# An antibody Fv against a cyanobacterial CP12 domain-containing protein

The target was a CP12 domain-containing protein from Cyanophyceae, and the binder was an antibody Fv. The structures and the direction of every change in binding came from computation, with no measurement to confirm them.

Target sequence: MNLQMQNQNMPEPDPSWDYYELWHMAYRVHEKLEQAIKYMVAIEKSDDSTDEHLRQKFYELSVMCEECSDEAKGEIDEAFIDDLIEGD

Starting design: VH: QVQLVESGGGLIQPGGSLRLSCAVSGFTVSSYSMTWVRQAPGKGLEWVSVIDKRGSTYYADSVVGRFTISRDNSKNTLYLQMNSLRAEDTAVYYCASLPLGFEDGELRDYWGQGTLVTVSS VL: DIQMTQSPSTLSASVGDRVTITCRASQSVSFFLAWYQQKPGKAPKLLIYDASDLASGVPSRFSGSGSGTEFTLTISSLQPDDFATYYCQQDYNRRSITFGQGTKVDIK

The two are predicted to dock like this:
Amino acid sequence: MNLQMQNQNMPEPDPSWDYYELWHMAYRVHEKLEQAIKYMVAIEKSDDSTDEHLRQKFYELSVMCEECSDEAKGEIDEAFIDDLIEGD
Amino acid sequence: QVQLVESGGGLIQPGGSLRLSCAVSGFTVSSYSMTWVRQAPGKGLEWVSVIDKRGSTYYADSVVGRFTISRDNSKNTLYLQMNSLRAEDTAVYYCASLPLGFEDGELRDYWGQGTLVTVSS
Amino acid sequence: DIQMTQSPSTLSASVGDRVTITCRASQSVSFFLAWYQQKPGKAPKLLIYDASDLASGVPSRFSGSGSGTEFTLTISSLQPDDFATYYCQQDYNRRSITFGQGTKVDIK
């Protein structure tokens, strides 16, 4: 991702959108990843300390992505149940 | 040399209006999430409002509908318009940047020195 | 809103003591917990963000730990400059940020 790209691809979603909450959770993941990338770009020479910091940041990102997956699973389960009821 | 300078505080009667300003130098106000935080005399910190890099605004329940955060990128200035002021709005108001990571490899926040708003009959 | 509760509200300590302050959230805030220091008449100053990341220029005697609902700020050996009030803050929900009520660290 080019970190100097224009800011045109992250508009504020309508609060009535079904994915409004998931979008905000995903936006936090985006912010966290951007911070990790800026950290990497600032390192001239890696060492055990910088490696461990990055490992920690990517672990935190994995937890946040699991939270997003759980949120989306709840929305999928609702849609599946609705489709099942309507199709019957 | 980053500096945030609040102004516009003062004594006002309940129901009145004030606009606070936060003049920013040393960084571009639209490049960071900017916030207002207040502290009543002898009390703790209370978040008031935020405007993020995208320009989206959010408010604490205690001020929503009465306060409006905004920025003027040409003047590099953050604002807080406060309407329908109440005695419980009496506080020192700080403007601040939210920390966003390692721009040059350093994590920092920046705060002004605060401006006092007193709402009293 | 996510309520943040600090413990203790006030503590007395001597230079050289190990000081521990806790912060409890009413629901999970994941890793999104910051610690601020404030001295009388001054603006707050960031010490720790994301539970454990030390802000630039903050002495290494400060450390943070925790995730989810329970977090700890530790000062390993208290110095004269550390007598202040400390606040935790969650920004897990950036649309509704909240602070703890504060912990005042006084000289014994």
């Amino acid at each position: 991702m080019n970190l100097q790209m224009q800011n045109q691809n992250m508009p504020e979603p309508d609060p009535s959108w079904d994915y409004y909450e998931l979008w905000h959770m995903a936006y936090r993941v985006h912010e966290k990843l951007e911070q990790a990338i800026k950290y990497m770009v600032a390192i001239e020479k890696s060492d055990d300390s910088t490696d461990e910091h990055l490992r920690q940041k990517f672990y935190e990102l994995s937890v946040m992505c699991e939270e997003c997956s759980d949120e989306a699973k709840g929305e999928i389960d609702e849609a599946f149940i609705d489709d099942l009821i309507e199709g019957d | 040399q980053v500096q945030l300078v609040e102004s516009g505080g003062g004594l006002i009667q309940p129901g009145g209006s004030l606009r606070l300003s936060c003049a920013v130098s040393g960084f571009t106000v639209s490049s960071y999430s900017m916030t207002w935080v207040r502290q009543a005399p002898g009390k703790g910190l209370e978040w008031v409002s935020v405007i993020d890099k995208r320009g989206s605004t959010y408010y604490a329940d205690s001020v929503v509908g009465r306060f409006t955060i905004s920025r003027d990128n040409s003047k590099n200035t953050l604002y807080l318009q406060m309407n329908s002021l109440r005695a419980e709005d009496t506080a020192v108001y700080y403007c601040a940047s939210l920390p966003l990571g390692f721009e040059d490899g350093e994590l920092r926040d920046y705060w002004g020195q605060g401006t006092l708003v007193t709402v009293s009959s | 809103d996510i309520q943040m509760t600090q413990s203790p509200s006030t503590l007395s300590a001597s230079v050289g003591d190990r000081v521990t302050i806790t912060c409890r959230a009413s629901q999970s805030v994941s890793f999104f917990l910051a610690w601020y220091q404030q001295k009388p008449g001054k603006a707050p100053k960031l010490l720790i963000y994301d539970a454990s990341d030390l802000a630039s220029g903050v002495p290494s005697r400060f450390s943070g730990s925790g995730s989810g609902t329970e977090f700890t700020l530790t000062i390993s050996s208290l110095q004269p400059d550390d007598f202040a009030t400390y606040y935790c803050q969650q920004d897990y929900n950036r649309r509704s940020i909240t602070f703890g009520q504060g912990t005042k660290v006084d000289i014994k």

Binder residues carry the prefix H: for the heavy chain or L: for the light chain, and target residues have no prefix. Numbering is sequential along each chain.

The starting design lay across a largely helical surface. In CDR-H2, H:R54 rested against M10, W23 and Y27 and formed a salt bridge with the loop residue E12, which also took hydrogen bonds from H:S56 and H:Y58. H:K53 paired with E34, and H:F102 of CDR-H3 met Y39.

In the light chain, L:F31 covered E60 and V63, while L:F32 lay against R28 and M64. L:D50 and L:D53 formed salt bridges with K32 and K57, respectively. CDR-L3 reached E31 through L:R94, E21 through L:R95, and R28 through a backbone hydrogen bond involving L:D91.

## L:F32Y

The L:F32Y mutant was predicted to bind about as tightly as the starting design. The tyrosine, in CDR-L1, kept the ring's contacts with R28 and M64 and added a hydrogen bond to E67. Elsewhere, H:L107 met Q35 and L:Y49 bonded to K57. These additions brought no net benefit, perhaps because surface polar groups must give up water to bond with each other. The change was not kept.

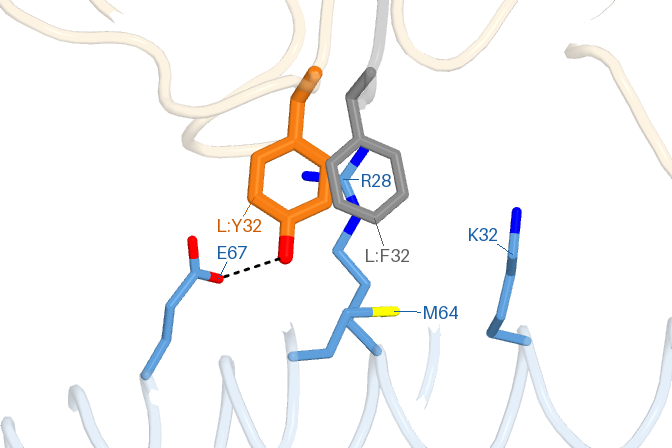
L:F32Y beside R28, K32, M64 and E67, with the old side chain in gray, the new one in orange and target residues in blue. The close-ups each come from a single predicted structure, whose polar contacts are dashed; some don't hold up in repeat predictions, and the text doesn't count them.

## L:S30F/L:D91N

Together, L:S30F and L:D91N were predicted to impair binding severely. The CDR-L1 serine had only grazed M64 and E67, and the CDR-L3 aspartate had shared a backbone hydrogen bond with R28. The mutant could not be placed reliably on the target. A bulky ring may have crowded the helix, or the loss of negative charge near R28 may have mattered, but the effects could not be separated.

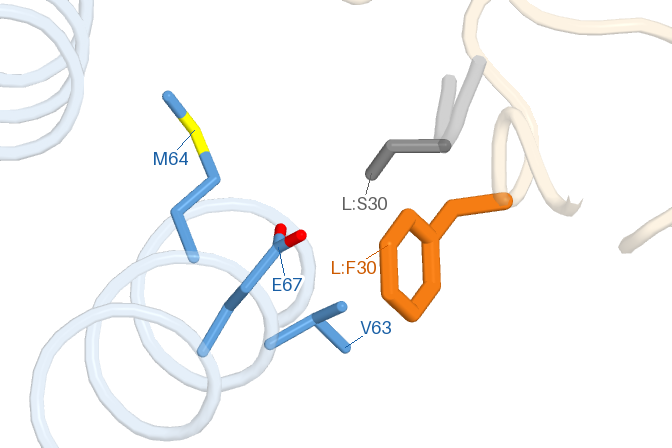
L:S30F with target residues V63, M64 and E67.

## H:R54F/L:F31T

With H:R54F and L:F31T, the design was far less likely to bind, by the model. No dependable pose emerged. Phenylalanine could not reproduce the arginine's salt bridge with E12, and threonine offered much less surface to E60 and V63 than the ring it replaced. Either loss could have been responsible.

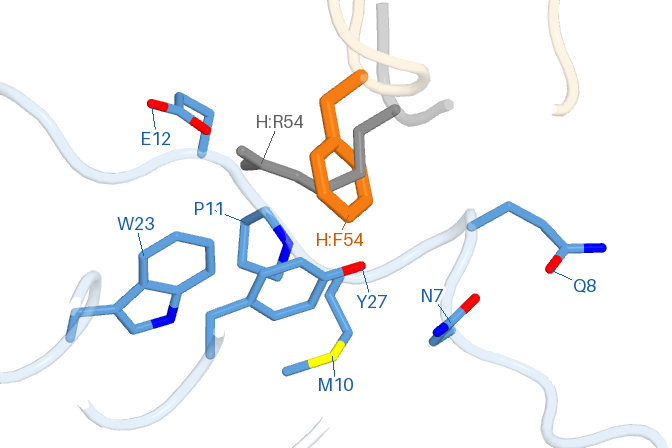
H:R54F with target residues N7, Q8, M10, P11, E12, W23 and Y27.

## L:R95H

The modelled interface deteriorated with L:R95H. Arginine at this CDR-L3 position had lain along Y20 and H24 and ended in a salt bridge with E21. Histidine retained only the contact with Y20. Being shorter and mostly uncharged, it probably could neither span this patch nor complement the glutamate.

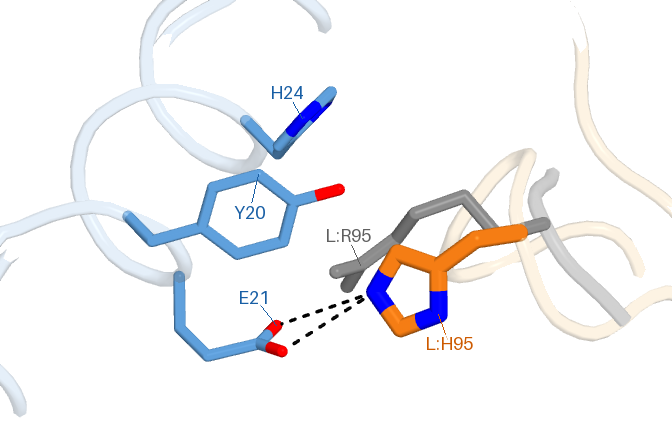
L:R95H with target residues Y20, E21 and H24.

## H:L100M

H:L100M left predicted binding essentially unchanged. The CDR-H3 leucine had merely brushed Q35, and methionine made no lasting contact with the target. Exchanging similar hydrophobic side chains at the fringe of the interface seemed to matter little, and the leucine stayed.

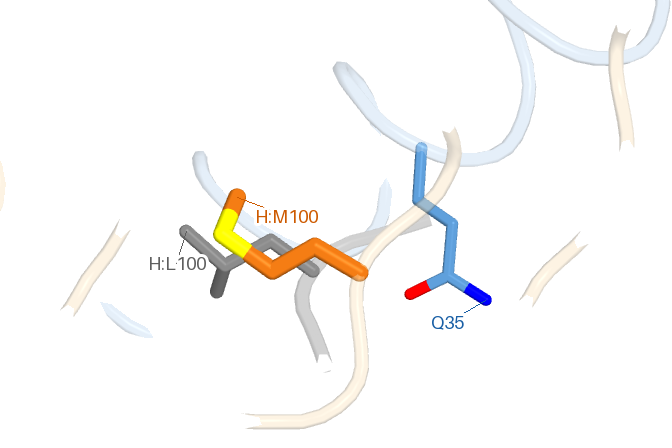
H:L100M with target residue Q35.

## H:P99Y/H:L100R

The H:P99Y/H:L100R mutant was predicted to bind more weakly. The proline had made no stable target contact, and neither new residue found one. The pose shifted, however, and H:K53 lost its salt bridge with E34 while H:R54 left M10. Replacing a rigid proline or adding bulk and charge may have reshaped CDR-H3, with consequences for the neighbouring loop.

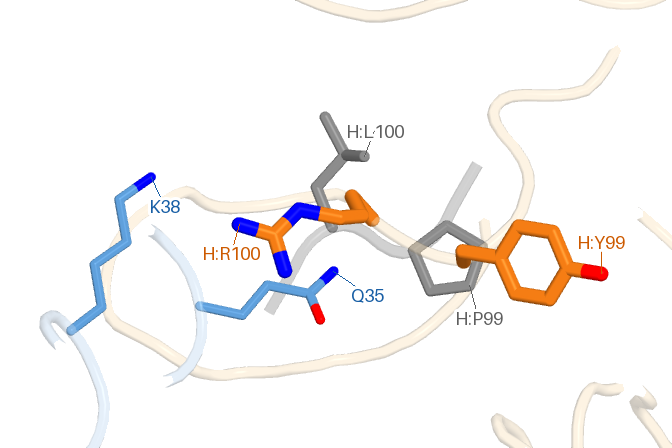
H:P99Y and H:L100R with target residues Q35 and K38.

## H:F102G

H:F102G was on a par with the starting design by the score. The phenylalanine's contact with Y39 disappeared, and glycine only skimmed K38. That an entire ring could go without apparent cost suggested that this contact contributed little here. The change was not carried forward.

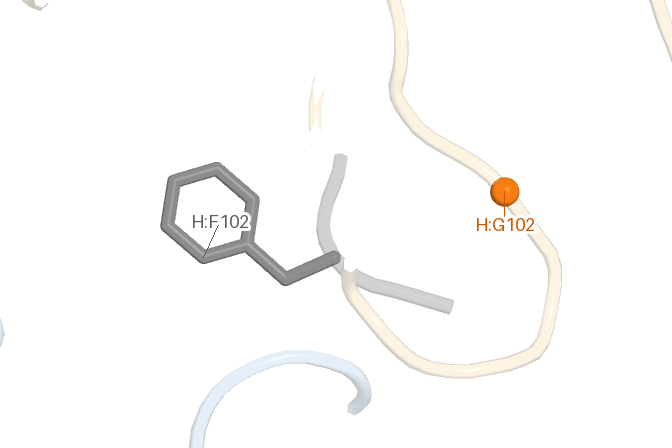
H:F102G, with the old binder laid onto the new pose and no target residue near enough to draw.

## L:R95T

L:R95T was predicted to impair binding. The mutant's position on the target was uncertain, so its contacts could not be read. Threonine is short and neutral, and presumably could not replace arginine along Y20 and H24 or opposite E21, in keeping with the histidine result.

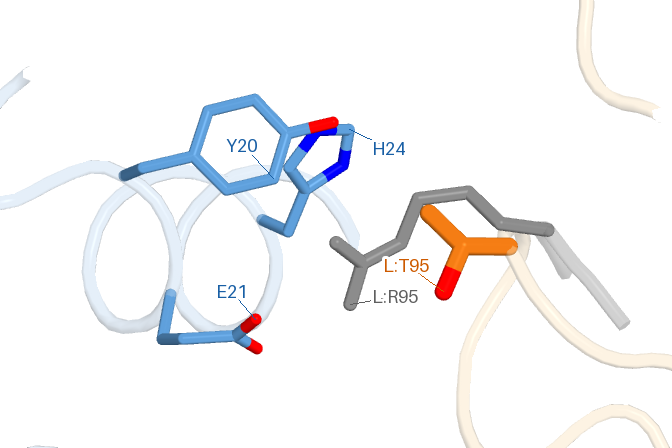
L:R95T with target residues Y20, E21 and H24.

## H:G105D

By the model, H:G105D made the design less likely to bind. The CDR-H3 glycine had lightly touched A42, whereas aspartate held no contact. H:K53 also separated from E34, and H:R54 from M10 and W23. Glycine may have allowed a close approach or a loop conformation that aspartate could not, indirectly loosening CDR-H2.

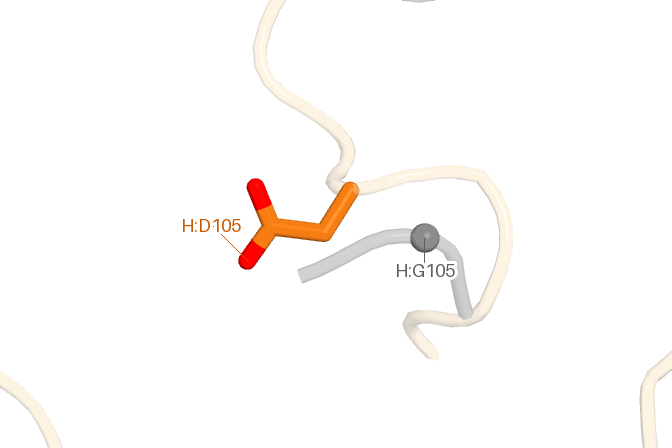
H:G105D, with the old binder superimposed on the new pose and no target residue within drawing range.

## L:F32W

The L:F32W mutant was inferior by the score. Tryptophan kept the contacts with R28 and M64 and also reached K32, so the contacts alone did not explain the decline. Since tyrosine had been tolerated, the site may accommodate a single ring more comfortably than the wider indole.

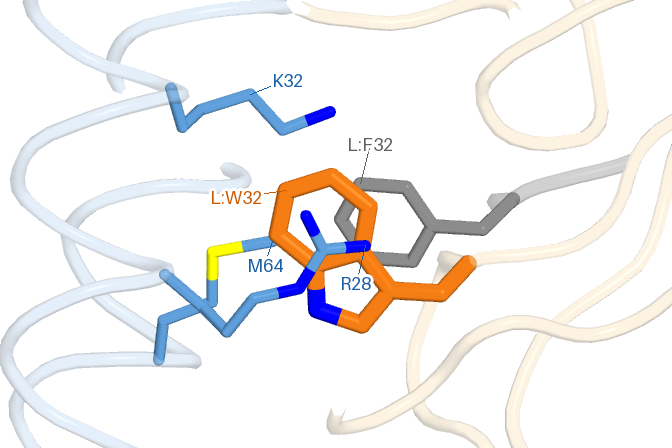
L:F32W with target residues R28, K32 and M64.

## H:Y58E/L:R95S

Combining H:Y58E with L:R95S gave weaker predicted binding. The tyrosine had both leaned on E12 and hydrogen-bonded to it, while glutamate, a poor partner for another acid, only grazed Y20. Serine kept none of the arginine's contacts. In addition, H:R54 lost M10, and L:R94 lost R28 and E31. Because other replacements of L:R95 were unfavorable alone, the cost of H:Y58E itself remained unknown.

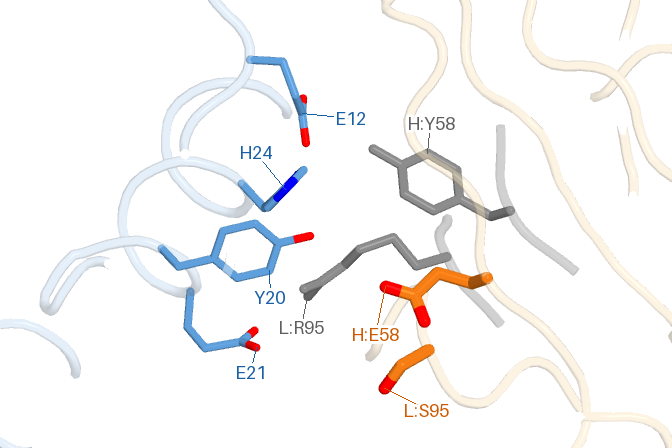
H:Y58E and L:R95S with target residues E12, Y20, E21 and H24.

## H:S56R/L:D91E

The modelled interface deteriorated sharply with H:S56R and L:D91E. The original residues had made hydrogen bonds with E12 and R28, respectively, and the mutant yielded no trustworthy pose. Both new charges looked complementary to those partners, but both side chains were longer and may not have fitted. The starting design remained the best design so far.

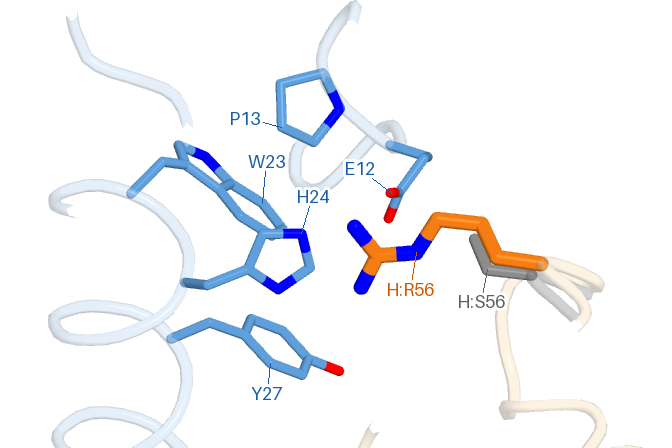
H:S56R with target residues E12, P13, W23, H24 and Y27, the mutant laid onto the earlier design's pose.

## H:L100G/H:R108F

The H:L100G/H:R108F mutant was predicted to bind much more tightly. Glycine brushed Q35 just as leucine had, and neither arginine nor phenylalanine at H:108 engaged the target. The new contact arose elsewhere, where L:Y92 settled against R28. Direct contacts thus explained little, and the changes may have altered the shape of CDR-H3 or its fit against the light chain. Neither could be credited alone, and both were kept in the new best design so far.

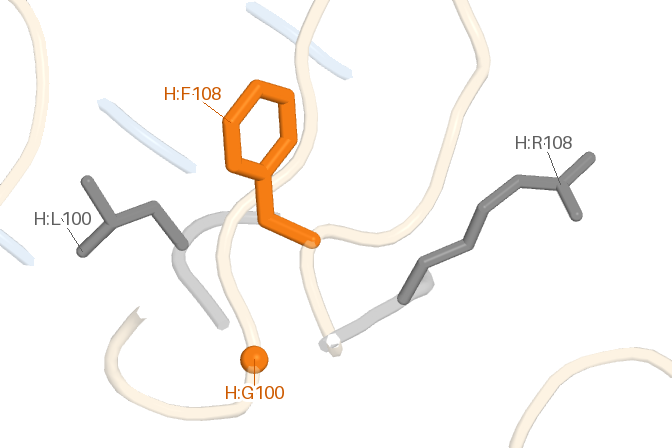
H:L100G and H:R108F, with the old binder laid onto the new pose and no target residue close enough to show.

## L:A55Q

Added to that double mutant, L:A55Q was predicted to impair binding. This CDR-L2 position lacked a stable target contact with either side chain. H:F102 gained a contact with K38, but L:Y92 lost its hold on R28, suggesting that the larger residue had indirectly disturbed how the loops sat. Alanine was retained.

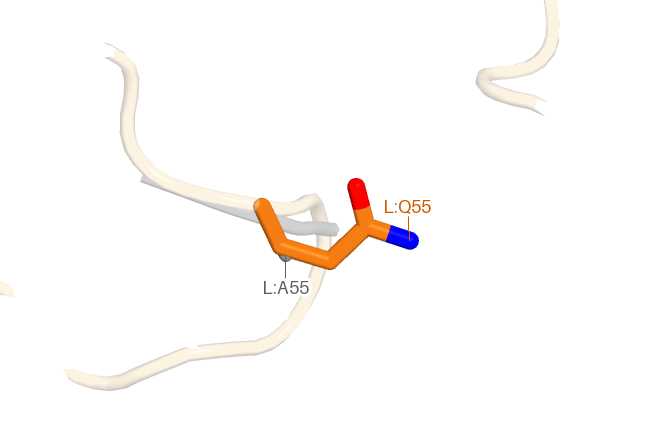
L:A55Q, with no target residue close enough to draw.

## H:S33P

H:S33P, also made on the double mutant, was predicted to improve binding. Like serine, proline at this CDR-H1 position touched E31 only lightly. However, the adjacent H:Y32 now rested against Q35, and H:F102 gained a backbone hydrogen bond with the same residue. Proline restricts the backbone and may have held the loop in a suitable shape. The change was kept.

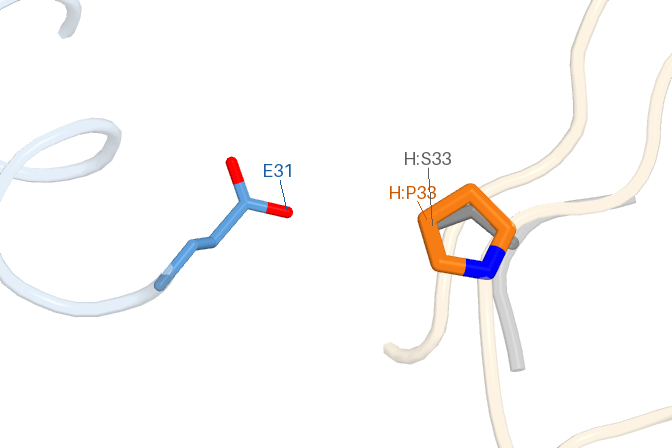
H:S33P with target residue E31.

## The final design

The best design overall carried H:S33P/H:L100G/H:R108F. It was predicted to bind far more tightly than the starting design, and its interface was modelled with confidence.

Final design: VH: QVQLVESGGGLIQPGGSLRLSCAVSGFTVSSYPMTWVRQAPGKGLEWVSVIDKRGSTYYADSVVGRFTISRDNSKNTLYLQMNSLRAEDTAVYYCASLPGGFEDGELFDYWGQGTLVTVSS VL: DIQMTQSPSTLSASVGDRVTITCRASQSVSFFLAWYQQKPGKAPKLLIYDASDLASGVPSRFSGSGSGTEFTLTISSLQPDDFATYYCQQDYNRRSITFGQGTKVDIK

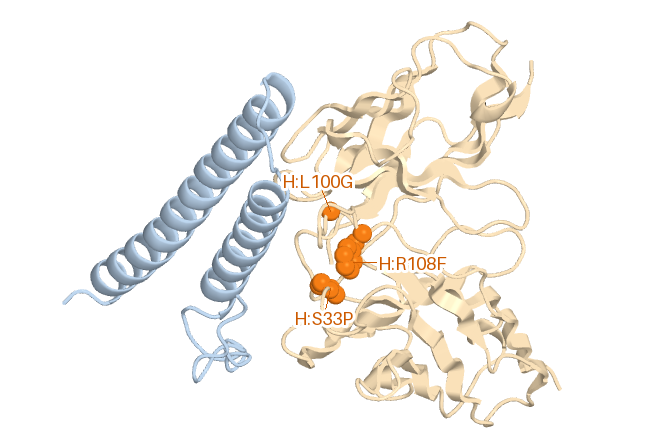
The whole final complex, with the target in pale blue, the binder in pale orange and side chains that differ from the start as orange spheres.

## What this target wants from a binder

The predictions favor long, positive side chains facing the target's acidic residues. The clearest case was L:R95, lying along Y20 and H24 and pairing with E21. H:R54 played a similar role at E12, supported by H:Y58, although neither was changed alone. H:K53 met E34, and L:R94 met E31.

The target's basic residues were matched by acids in the final model: L:D91 at R28, L:D50 and L:D53 around K32 and K57, and H:E103 at K38. Aromatic rings supplied the packing, with L:F31 at E60 and V63, L:F32 at R28, K32 and M64, L:Y92 at R28 and H:Y32 at Q35. Phenylalanine or tyrosine suited L:32, while the ring of H:F102 appeared dispensable in the starting design.

The predictions argue against short, neutral residues at L:95, tryptophan at L:32, aspartate at H:105 and glutamine at L:55, and against the paired changes that replaced L:D91 or H:R54. They favor proline at H:33 and glycine at H:100 together with phenylalanine at H:108. These residues scarcely met the target and probably helped by positioning those that did.